# Shaping a nanobody against a Mesorhizobium stress tolerance protein

An alanine in a target loop sits at the heart of this site, offering a binder just a methyl group and its backbone. The target is a NirD/YgiW/YdeI family stress tolerance protein from Mesorhizobium sp. YM1C-6-2, and the binder is a 112-residue nanobody.

Target sequence: MHSSLGSVQSNVTIVEQARTARVGSRVSLTGSLKKEVRRAQYLFRDATGDIRVRIERKFWRGPEVTSTTVLQLRGKVETDVRGRFVDVYYFRILD

Starting nanobody: EVQLVESGGGLVQAGGSLRLSCVASGINVSDSLLAWYRQPPGNERDWVATIFKSIIKYADSVKGRFTVSRDNAKNTLYLQMNSLEPEDTATYYCWDVQLDIWGQGTLVTVSS

Folding the sequences together gives this model.
């Protein structure tokens, strides 16, 4: 039974941690989108840095998201030819 | 004009405590994504903590010893630092992450 170590130590909650986390790690980040860098991919910023995120168009609902909108993202760390990114499966606007 | 002004730094012995303040103007601390950073002498700035609404996150090196809070009526962000160690010696800054606005910093020196 490893759940106490794995689940308690599942602490990828800042961009800096997400940059070095194992592929497949689940993350829960709070920050904002800086800019779209390619289709469905954005630069996401929190207090510890920037990371590329993928958010599919189907998740865009409700109020407009701007560079000052604070979001909570949940996703999974992935890689491609450009490096690490977070593949987002949930987000919400905070506020 | 947005301003962040830190205060409360000083000389403290190891094991001691200190509370830093960051008074904001031009923004509401209740609605801002704010962070504490520190810069040890001769080193780069290191993230200490982040706060937005009820969400608070800490660097591992300070977890359990430092606490972030705010007083919305005074538009002030606080950093309570307990069990201080010489390695905590640094200039401490508050930062509005989205506006990219920093305070001037306040120096904390922890002596052994």
């Amino acid at each position: 039974m490893h759940s106490s170590l794995g689940s308690v130590q599942s602490n990828v909650t800042i961009v800096e941690q997400a940059r070095t986390a194992r592929v497949g790690s689940r993350v829960s980040l709070t920050g904002s989108l800086k800019k779209e860098v390619r289709r469905a991919q954005y630069l996401f910023r929190d207090a510890t840095g920037d990371i590329r995120v993928r958010i599919e168009r189907k998740f865009w609902r409700g109020p407009e998201v701007t560079s000052t909108t604070v979001l909570q993202l949940r996703g999974k760390v992935e890689t491609d030819v450009r490096g690490r990114f977070v593949d987002v499966y949930y987000f919400r606007i905070l506020d | 004009e947005v301003q962040l002004v830190e205060s409360g730094g000083g000389l403290v012995q190891a094991g001691g405590s200190l509370r830093l303040s960051c008074v904001a103007s031009g923004i509401n601390v209740s609605d801002s994504l704010l962070a504490w950073y520190r810069q040890p002498p001769g080193n780069e700035r290191d993230w200490v903590a982040t706060i937005f609404k009820s969400i608070i996150k800490y660097a591992d090196s300070v977890k359990g010893r430092f606490t972030v809070s705010r007083d919305n009526a005074k538009n002030t962000l606080y950093l309570q630092m307990n069990s201080l160690e010489p390695e905590d010696t640094a200039t401490y800054y508050c930062w509005d992450v989205q506006l990219d606005i920093w305070g001037q910093g306040t120096l904390v020196t922890v002596s052994s």

All structures and effects on binding here are computed, reflecting how a prediction judges the interface, and none is measured. Numbering runs sequentially along each chain, without an antibody scheme.

At the start, target Ala47 makes a backbone hydrogen bond with binder Tyr37 and lies against binder Trp47, Thr50, Trp95 and Val97. The nanobody's binding loops are CDR1, CDR2 and CDR3, and all mutations are in the nanobody.

## 1. Ala35Tyr and Val97Ile

Ala35Tyr with Val97Ile is flagged for a large predicted loss of affinity. Ala35 in CDR1 only grazes target Ala47, while Val97 in CDR3 rests against it. The variant cannot be placed reliably on the target, perhaps because the larger side chains crowd that alanine.

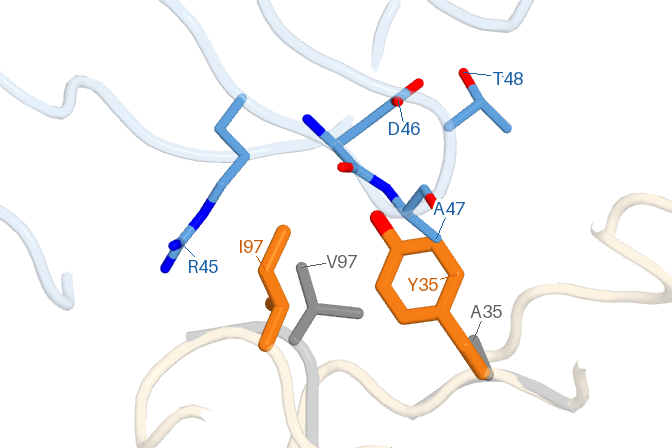
Val97Ile and Ala35Tyr are laid onto the earlier design's pose, with old side chains gray, new ones orange, and target Arg45, Asp46, Ala47 and Thr48 blue. Only one of the repeated predictions is pictured each time, with dashes for its possible hydrogen bonds; the text goes by what most predictions agree on, which may be fewer bonds.

## 2. Leu33Phe and Lys57Tyr

For the Leu33Phe and Lys57Tyr variant, we'd expect binding on par with the starting design, which stays. In CDR1, Leu33 hardly reaches target Gly31, whereas Phe33 covers target Gly31, Asp46 and Val70. In CDR2, Tyr57 keeps the hydrogen bond to target Thr30 and adds contact with Ile14, but loses the bond to Thr13's backbone. Gains and losses may cancel.

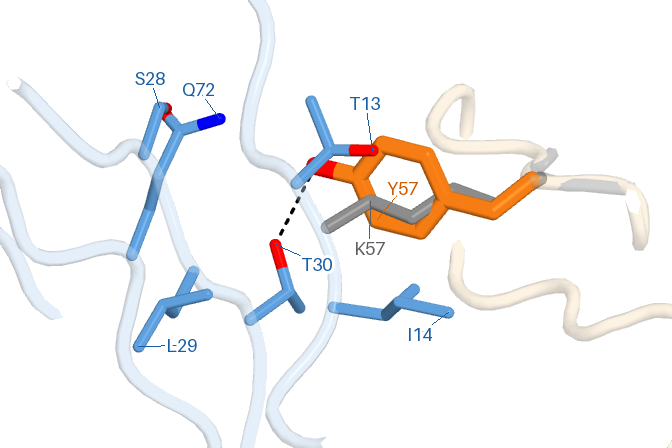
Lys57Tyr is shown with target Thr13, Ile14 and Thr30.

## 3. Phe52Leu, Lys53His and Gln98Asp

Were the binder to take on Phe52Leu, Lys53His and Gln98Asp, the predicted result would be a large loss of binding. Beforehand, Phe52 in CDR2 covers target Val70 and Leu94, its neighbour Lys53 meets target Asp95, and Gln98 in CDR3 hydrogen bonds to the backbone of target Thr68. No dependable complex emerges to show which change matters.

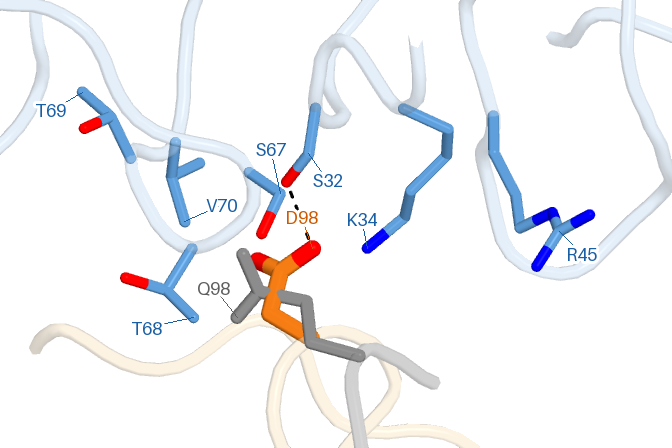
Gln98Asp is shown with target Ser32, Arg45 and Thr68.

## 4. Lys53Arg and Gln98Glu

Modelled binding after Lys53Arg and Gln98Glu moves sharply downward from the starting design, and the binder's placement becomes uncertain. Arginine preserves the positive charge beside target Asp95, while glutamate removes the amide that can donate a hydrogen bond to target Thr68's backbone. That makes glutamate a plausible cause, though arginine's bulk could also matter.

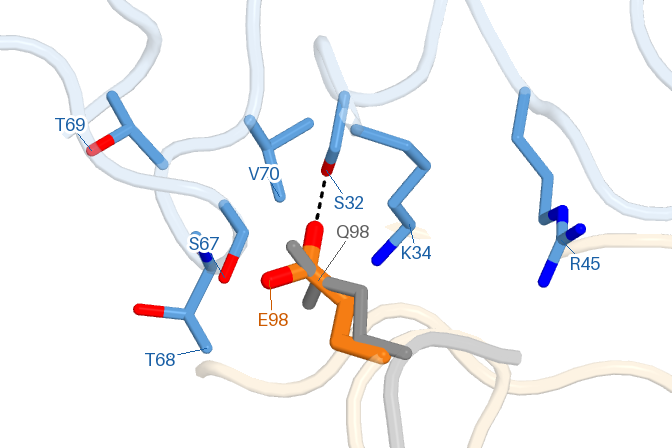
Gln98Glu is shown near target Ser32, Ser67 and Thr68.

## 5. Phe52Lys and Lys53Tyr

Phe52Lys with Lys53Tyr appears highly detrimental to predicted binding. The pair puts a charge where a ring covered hydrophobic target Val70 and Leu94, and removes one beside acidic target Asp95. Both look like poor matches, although there is no trustworthy structure to check.

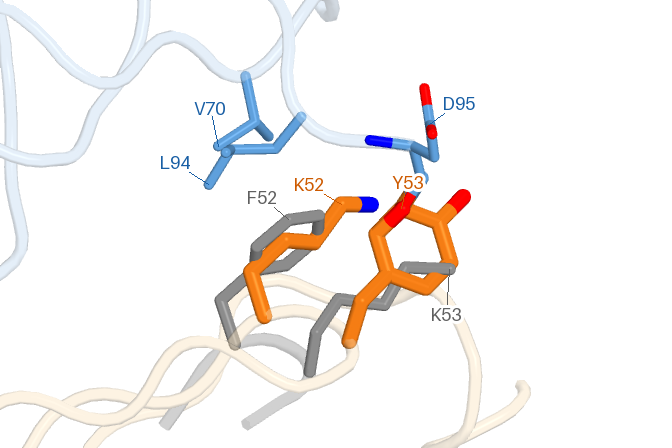
Phe52Lys and Lys53Tyr are shown with target Val70, Leu94 and Asp95.

## 6. Ile56Leu and Gln98His

Ile56Leu with Gln98His is flagged for a predicted affinity gain. Position 56 in CDR2 makes no lasting target contact with either side chain. His98 gives up glutamine's bond to the backbone of target Thr68, but hydrogen bonds to target Ser32 and lies against both residues, making it the likelier contributor. Both mutations enter the best design so far.

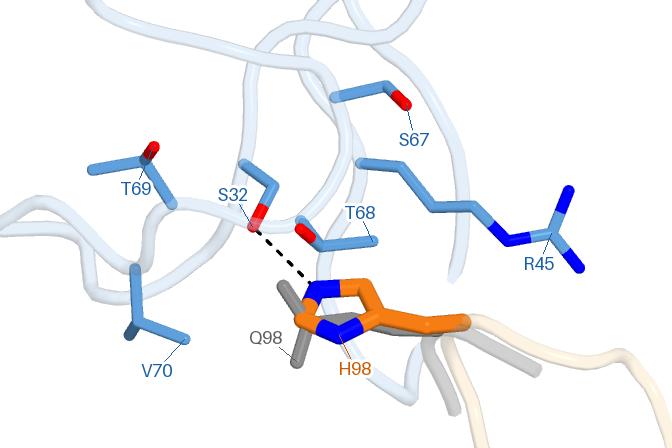
Gln98His is shown with target Ser32 and Thr68.

## 7. Thr50Leu and Lys53Tyr

For the Thr50Leu and Lys53Tyr variant, we'd expect much weaker binding than for the best design so far. In that design, Thr50 in CDR2 touches target Ala47, and Lys53 lies along target Asp95 and bonds to its backbone. The variant finds no convincing position: leucine may be too large, or tyrosine a poor substitute for lysine.

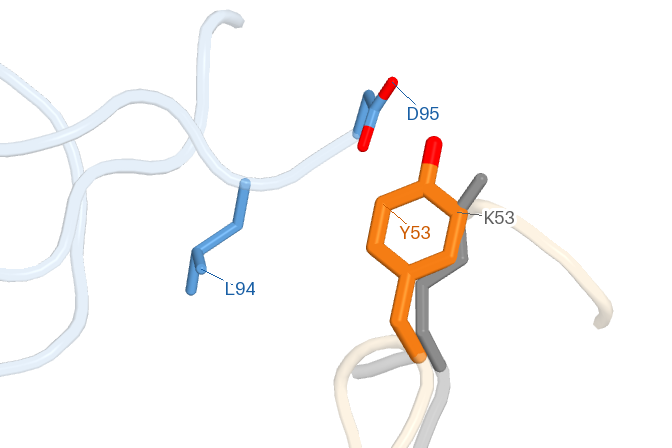
Lys53Tyr is laid onto the earlier design's pose beside target Leu94 and Asp95.

## 8. Ala35Ser, Val97Ser and His98Asp

Adopting Ala35Ser, Val97Ser and His98Asp would bring a large predicted loss of binding. The serines add polarity near target Ala47, where Val97 supplies nonpolar contact that extends to target Arg45. Aspartate replaces the ring at target Ser32 and Thr68. With no reliable complex, these effects cannot be separated.

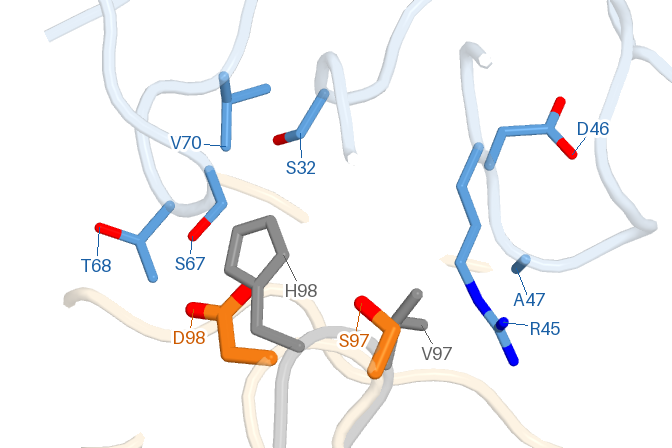
His98Asp and Val97Ser are laid onto the earlier design's pose near target Ser32, Arg45, Ala47 and Thr68.

## 9. Phe52Pro and His98Lys

After Phe52Pro and His98Lys, computed binding falls far below the best design so far, with no settled placement. Proline removes the ring over target Val70 and Leu94 and may distort CDR2. Flexible lysine may also fail to reproduce histidine's fit at target Ser32.

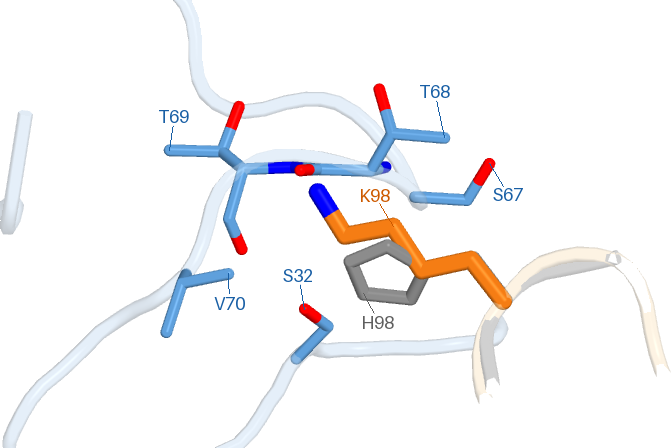
His98Lys is laid onto the earlier design's pose near target Ser32 and Thr68.

## 10. Leu33Phe and Ile55Phe

Leu33Phe with Ile55Phe appears beneficial to predicted binding, and both are carried forward. Leu33 has no stable contact here, but Phe33 reaches target Gly31, Asp46 and Val70. In CDR2, Phe55 keeps isoleucine's contact with target Leu94 and adds Thr30. Binder Lys57 also shifts its hydrogen bond from the backbone to the side chain of target Thr13, and meets Ile14.

Broad rings plausibly cover these strand residues better, especially where glycine leaves room. Since Phe33 brings no net gain alongside Tyr57 in variant 2, credit stays with the pair.

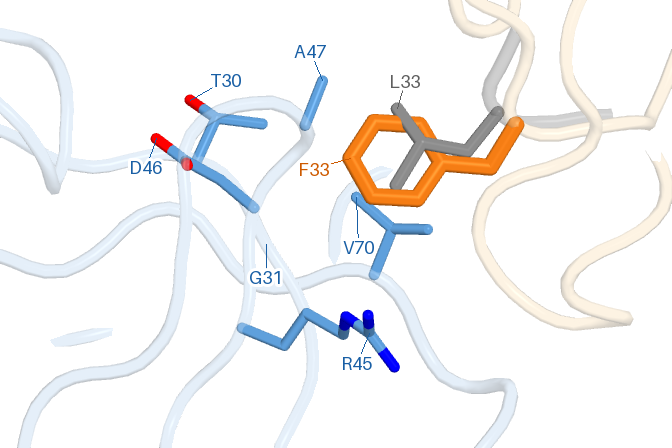
Leu33Phe is shown with target Gly31, Asp46 and Val70.

## 11. Phe52Tyr and Val97Gln

The prediction flags Phe52Tyr with Val97Gln for a large affinity loss. Tyrosine adds a hydroxyl near target Val70 and Leu94, and glutamine puts a longer, polar chain where valine meets target Arg45 and Ala47. Burying polar groups can be costly, but the complex is too uncertain to confirm this.

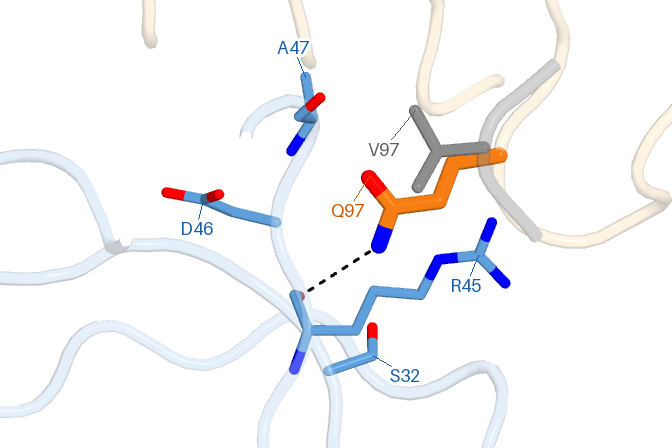
Val97Gln is shown with target Arg45, Asp46 and Ala47.

## 12. Asn28Ser, Asp31Thr and Lys57Gln

With Asn28Ser, Asp31Thr and Lys57Gln, we'd expect stronger binding than for the best design so far, and all three are kept. The CDR1 positions 28 and 31 make no persistent target contact before or after. Gln57 loses lysine's contact with target Ile14 but hydrogen bonds to both the backbone and side chain of target Thr13. An amide can donate and accept at once, which may explain the gain, though indirect CDR1 effects remain possible.

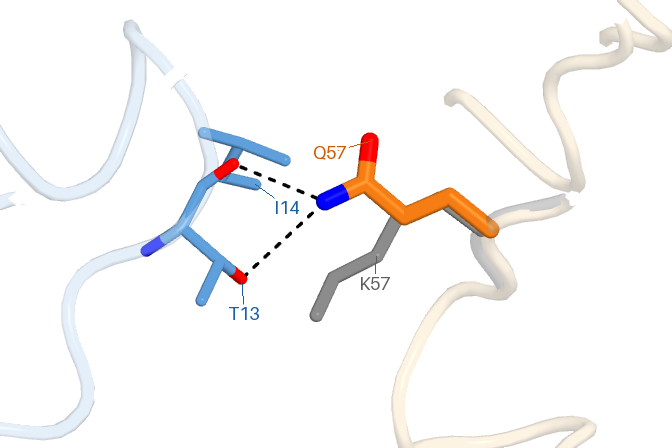
Lys57Gln is shown with target Thr13 and Ile14.

## 13. Phe52Tyr, Phe55His and Val97Ala

Were the binder to take on Phe52Tyr, Phe55His and Val97Ala, predicted binding would suffer greatly. Tyr52 still covers target Val70 and Leu94, but His55 loses target Thr30, and Ala97 no longer holds target Arg45 or Ala47. Binder Thr50 also leaves target Ala47, and Gln57 loses its bond to target Thr13's side chain. The smaller side chains seem to loosen the wider interface.

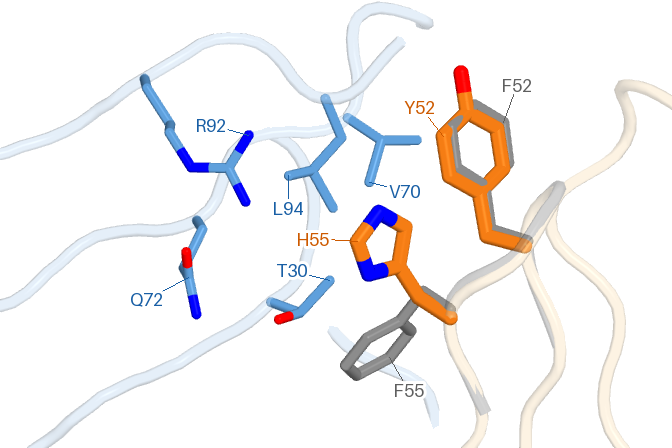
Phe55His and Phe52Tyr are shown with target Thr30, Val70 and Leu94.

## 14. Phe33Leu and Phe55Ile

Modelled binding after Phe33Leu and Phe55Ile drops steeply from the best design so far. Leu33 loses the ring's hold on target Gly31, Asp46 and Val70, while Ile55 only brushes target Thr30 and Leu94. Gln57 again loses its bond to target Thr13's side chain. This reversal of variant 10 supports the value of the two rings together.

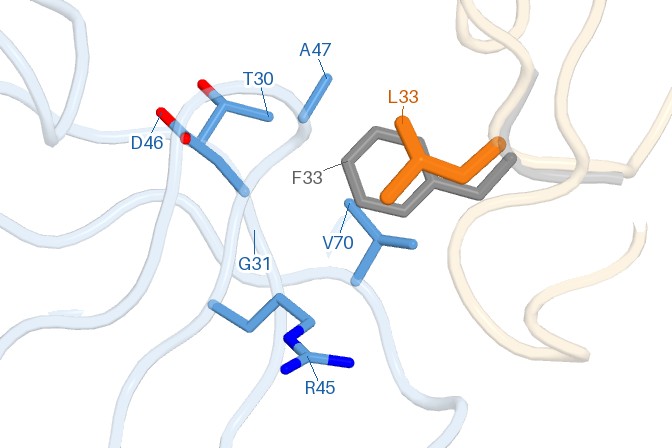
Phe33Leu is shown with target Gly31, Asp46 and Val70.

## 15. Phe52His, Lys53Tyr and Phe55Tyr

Together, Phe52His, Lys53Tyr and Phe55Tyr appear detrimental to predicted binding. Each new ring keeps its predecessor's partners, and His52 adds a hydrogen bond to target Leu94's backbone, but Gln57 loses its bond to target Thr13's backbone. That loss, or greater polarity over target Val70 and Leu94, may outweigh the new bond.

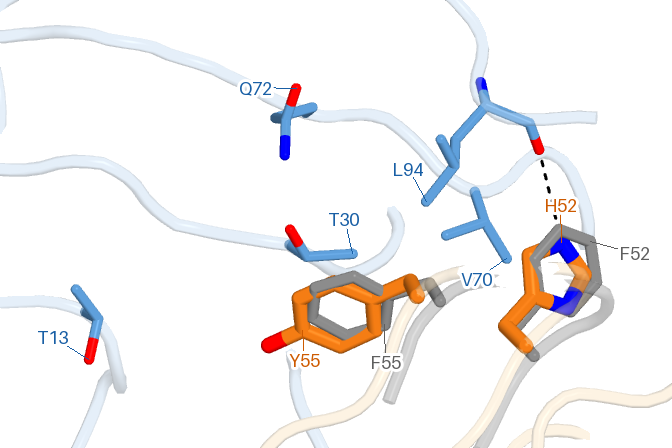
Phe55Tyr and Phe52His are shown with target Thr13, Thr30, Val70 and Leu94.

## 16. Phe33Asn, Thr50Ile and Lys53Ser

Phe33Asn, Thr50Ile and Lys53Ser are jointly flagged for a large computed loss of affinity. They remove the ring over target Gly31, add bulk at target Ala47 and take the positive charge from beside target Asp95. Any of these could explain why no credible complex results.

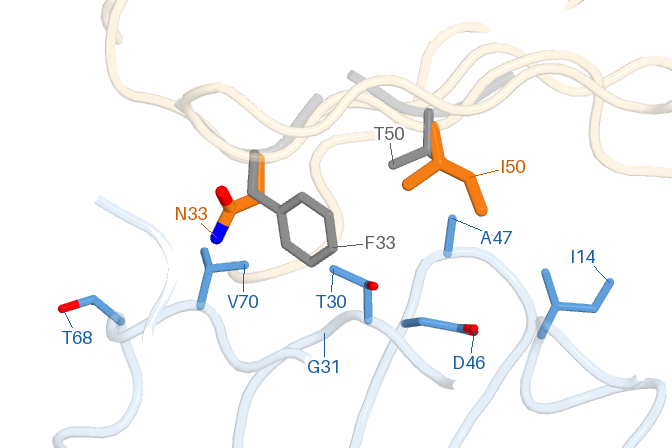
Phe33Asn and Thr50Ile are shown with target Gly31, Asp46, Ala47 and Val70.

## 17. Ala35Met, Phe52Met and His98Thr

For the Ala35Met, Phe52Met and His98Thr variant, we'd expect far weaker binding than for the best design so far. Met35 may crowd target Ala47, Met52 lacks a flat face for target Val70 and Leu94, and Thr98 may fall short of target Ser32. These remain guesses, since the binder's position is unresolved.

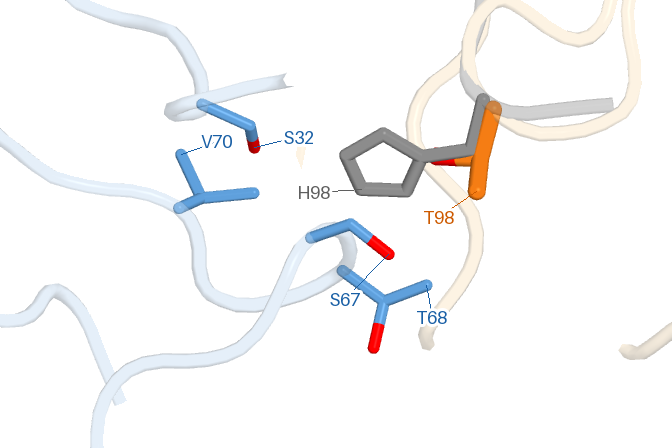
His98Thr is laid onto the earlier design's pose near target Ser32 and Thr68.

## 18. Phe55Leu and His98Gln

Taking on Phe55Leu and His98Gln would bring a predicted loss of binding. Leu55 keeps target Thr30 but loses Leu94, and binder Gln57 loses its bond to target Thr13's side chain. Gln98 remains well connected, bonding to target Ser32 and the Thr68 backbone, so the contacts point more toward position 55.

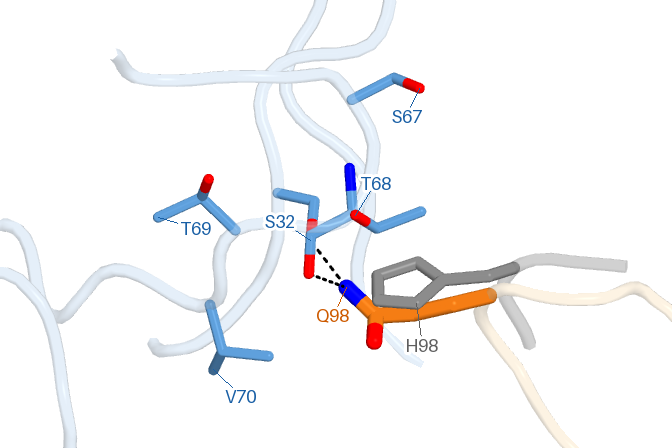
His98Gln is shown with target Ser32 and Thr68.

## 19. Phe55Tyr and Val97Asp

After Phe55Tyr and Val97Asp, modelled binding moves far below the best design so far, without a reliable placement. Tyr55 can still sit on target Thr30 and Leu94 in variant 15, so suspicion falls on Asp97. Despite nearby target Arg45, a carboxylate may be a poor replacement for valine's nonpolar contact with target Ala47.

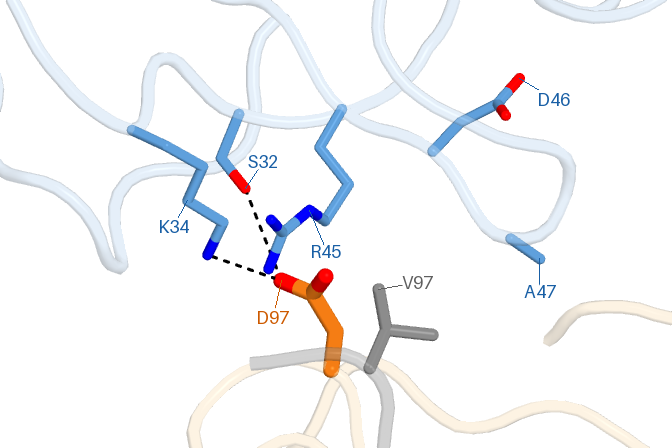
Val97Asp is shown with target Arg45, Asp46 and Ala47.

## What this target wants from a binder

The best design overall is variant 12, predicted to bind far better than the start. It carries Asn28Ser, Asp31Thr, Leu33Phe, Ile55Phe, Ile56Leu, Lys57Gln and Gln98His.

Final nanobody: EVQLVESGGGLVQAGGSLRLSCVASGISVSTSFLAWYRQPPGNERDWVATIFKSFLQYADSVKGRFTVSRDNAKNTLYLQMNSLEPEDTATYYCWDVHLDIWGQGTLVTVSS

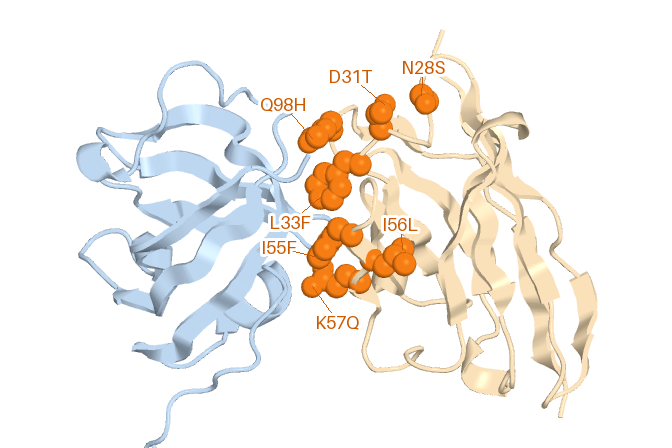
The final complex shows the target in pale blue and the binder in pale orange, with side chains that differ from the start as orange spheres.

The predictions favor nonpolar aromatic rings at binder positions 33, 52 and 55, covering target Thr30, Gly31, Asp46, Val70 and Leu94. Around the target's Ala47 loop, they favor keeping compact Ala35, Thr50 and Val97 alongside Tyr37, Trp47 and Trp95. Polar binder residues complete the interface: Gln57 bonds to target Thr13, His98 bonds to target Ser32, and Lys53 lies against target Asp95.

The predictions disfavor variants with extra bulk at binder positions 35 or 50, acids at 97 or 98, smaller or more polar residues at 33 or 55, and every tested replacement of Phe52, Lys53 or Val97. Because these mutations always come in combination, each is a caution rather than an isolated effect. Overall, the favored binder leaves the fit around the target's alanine undisturbed and spreads aromatic contact beside it.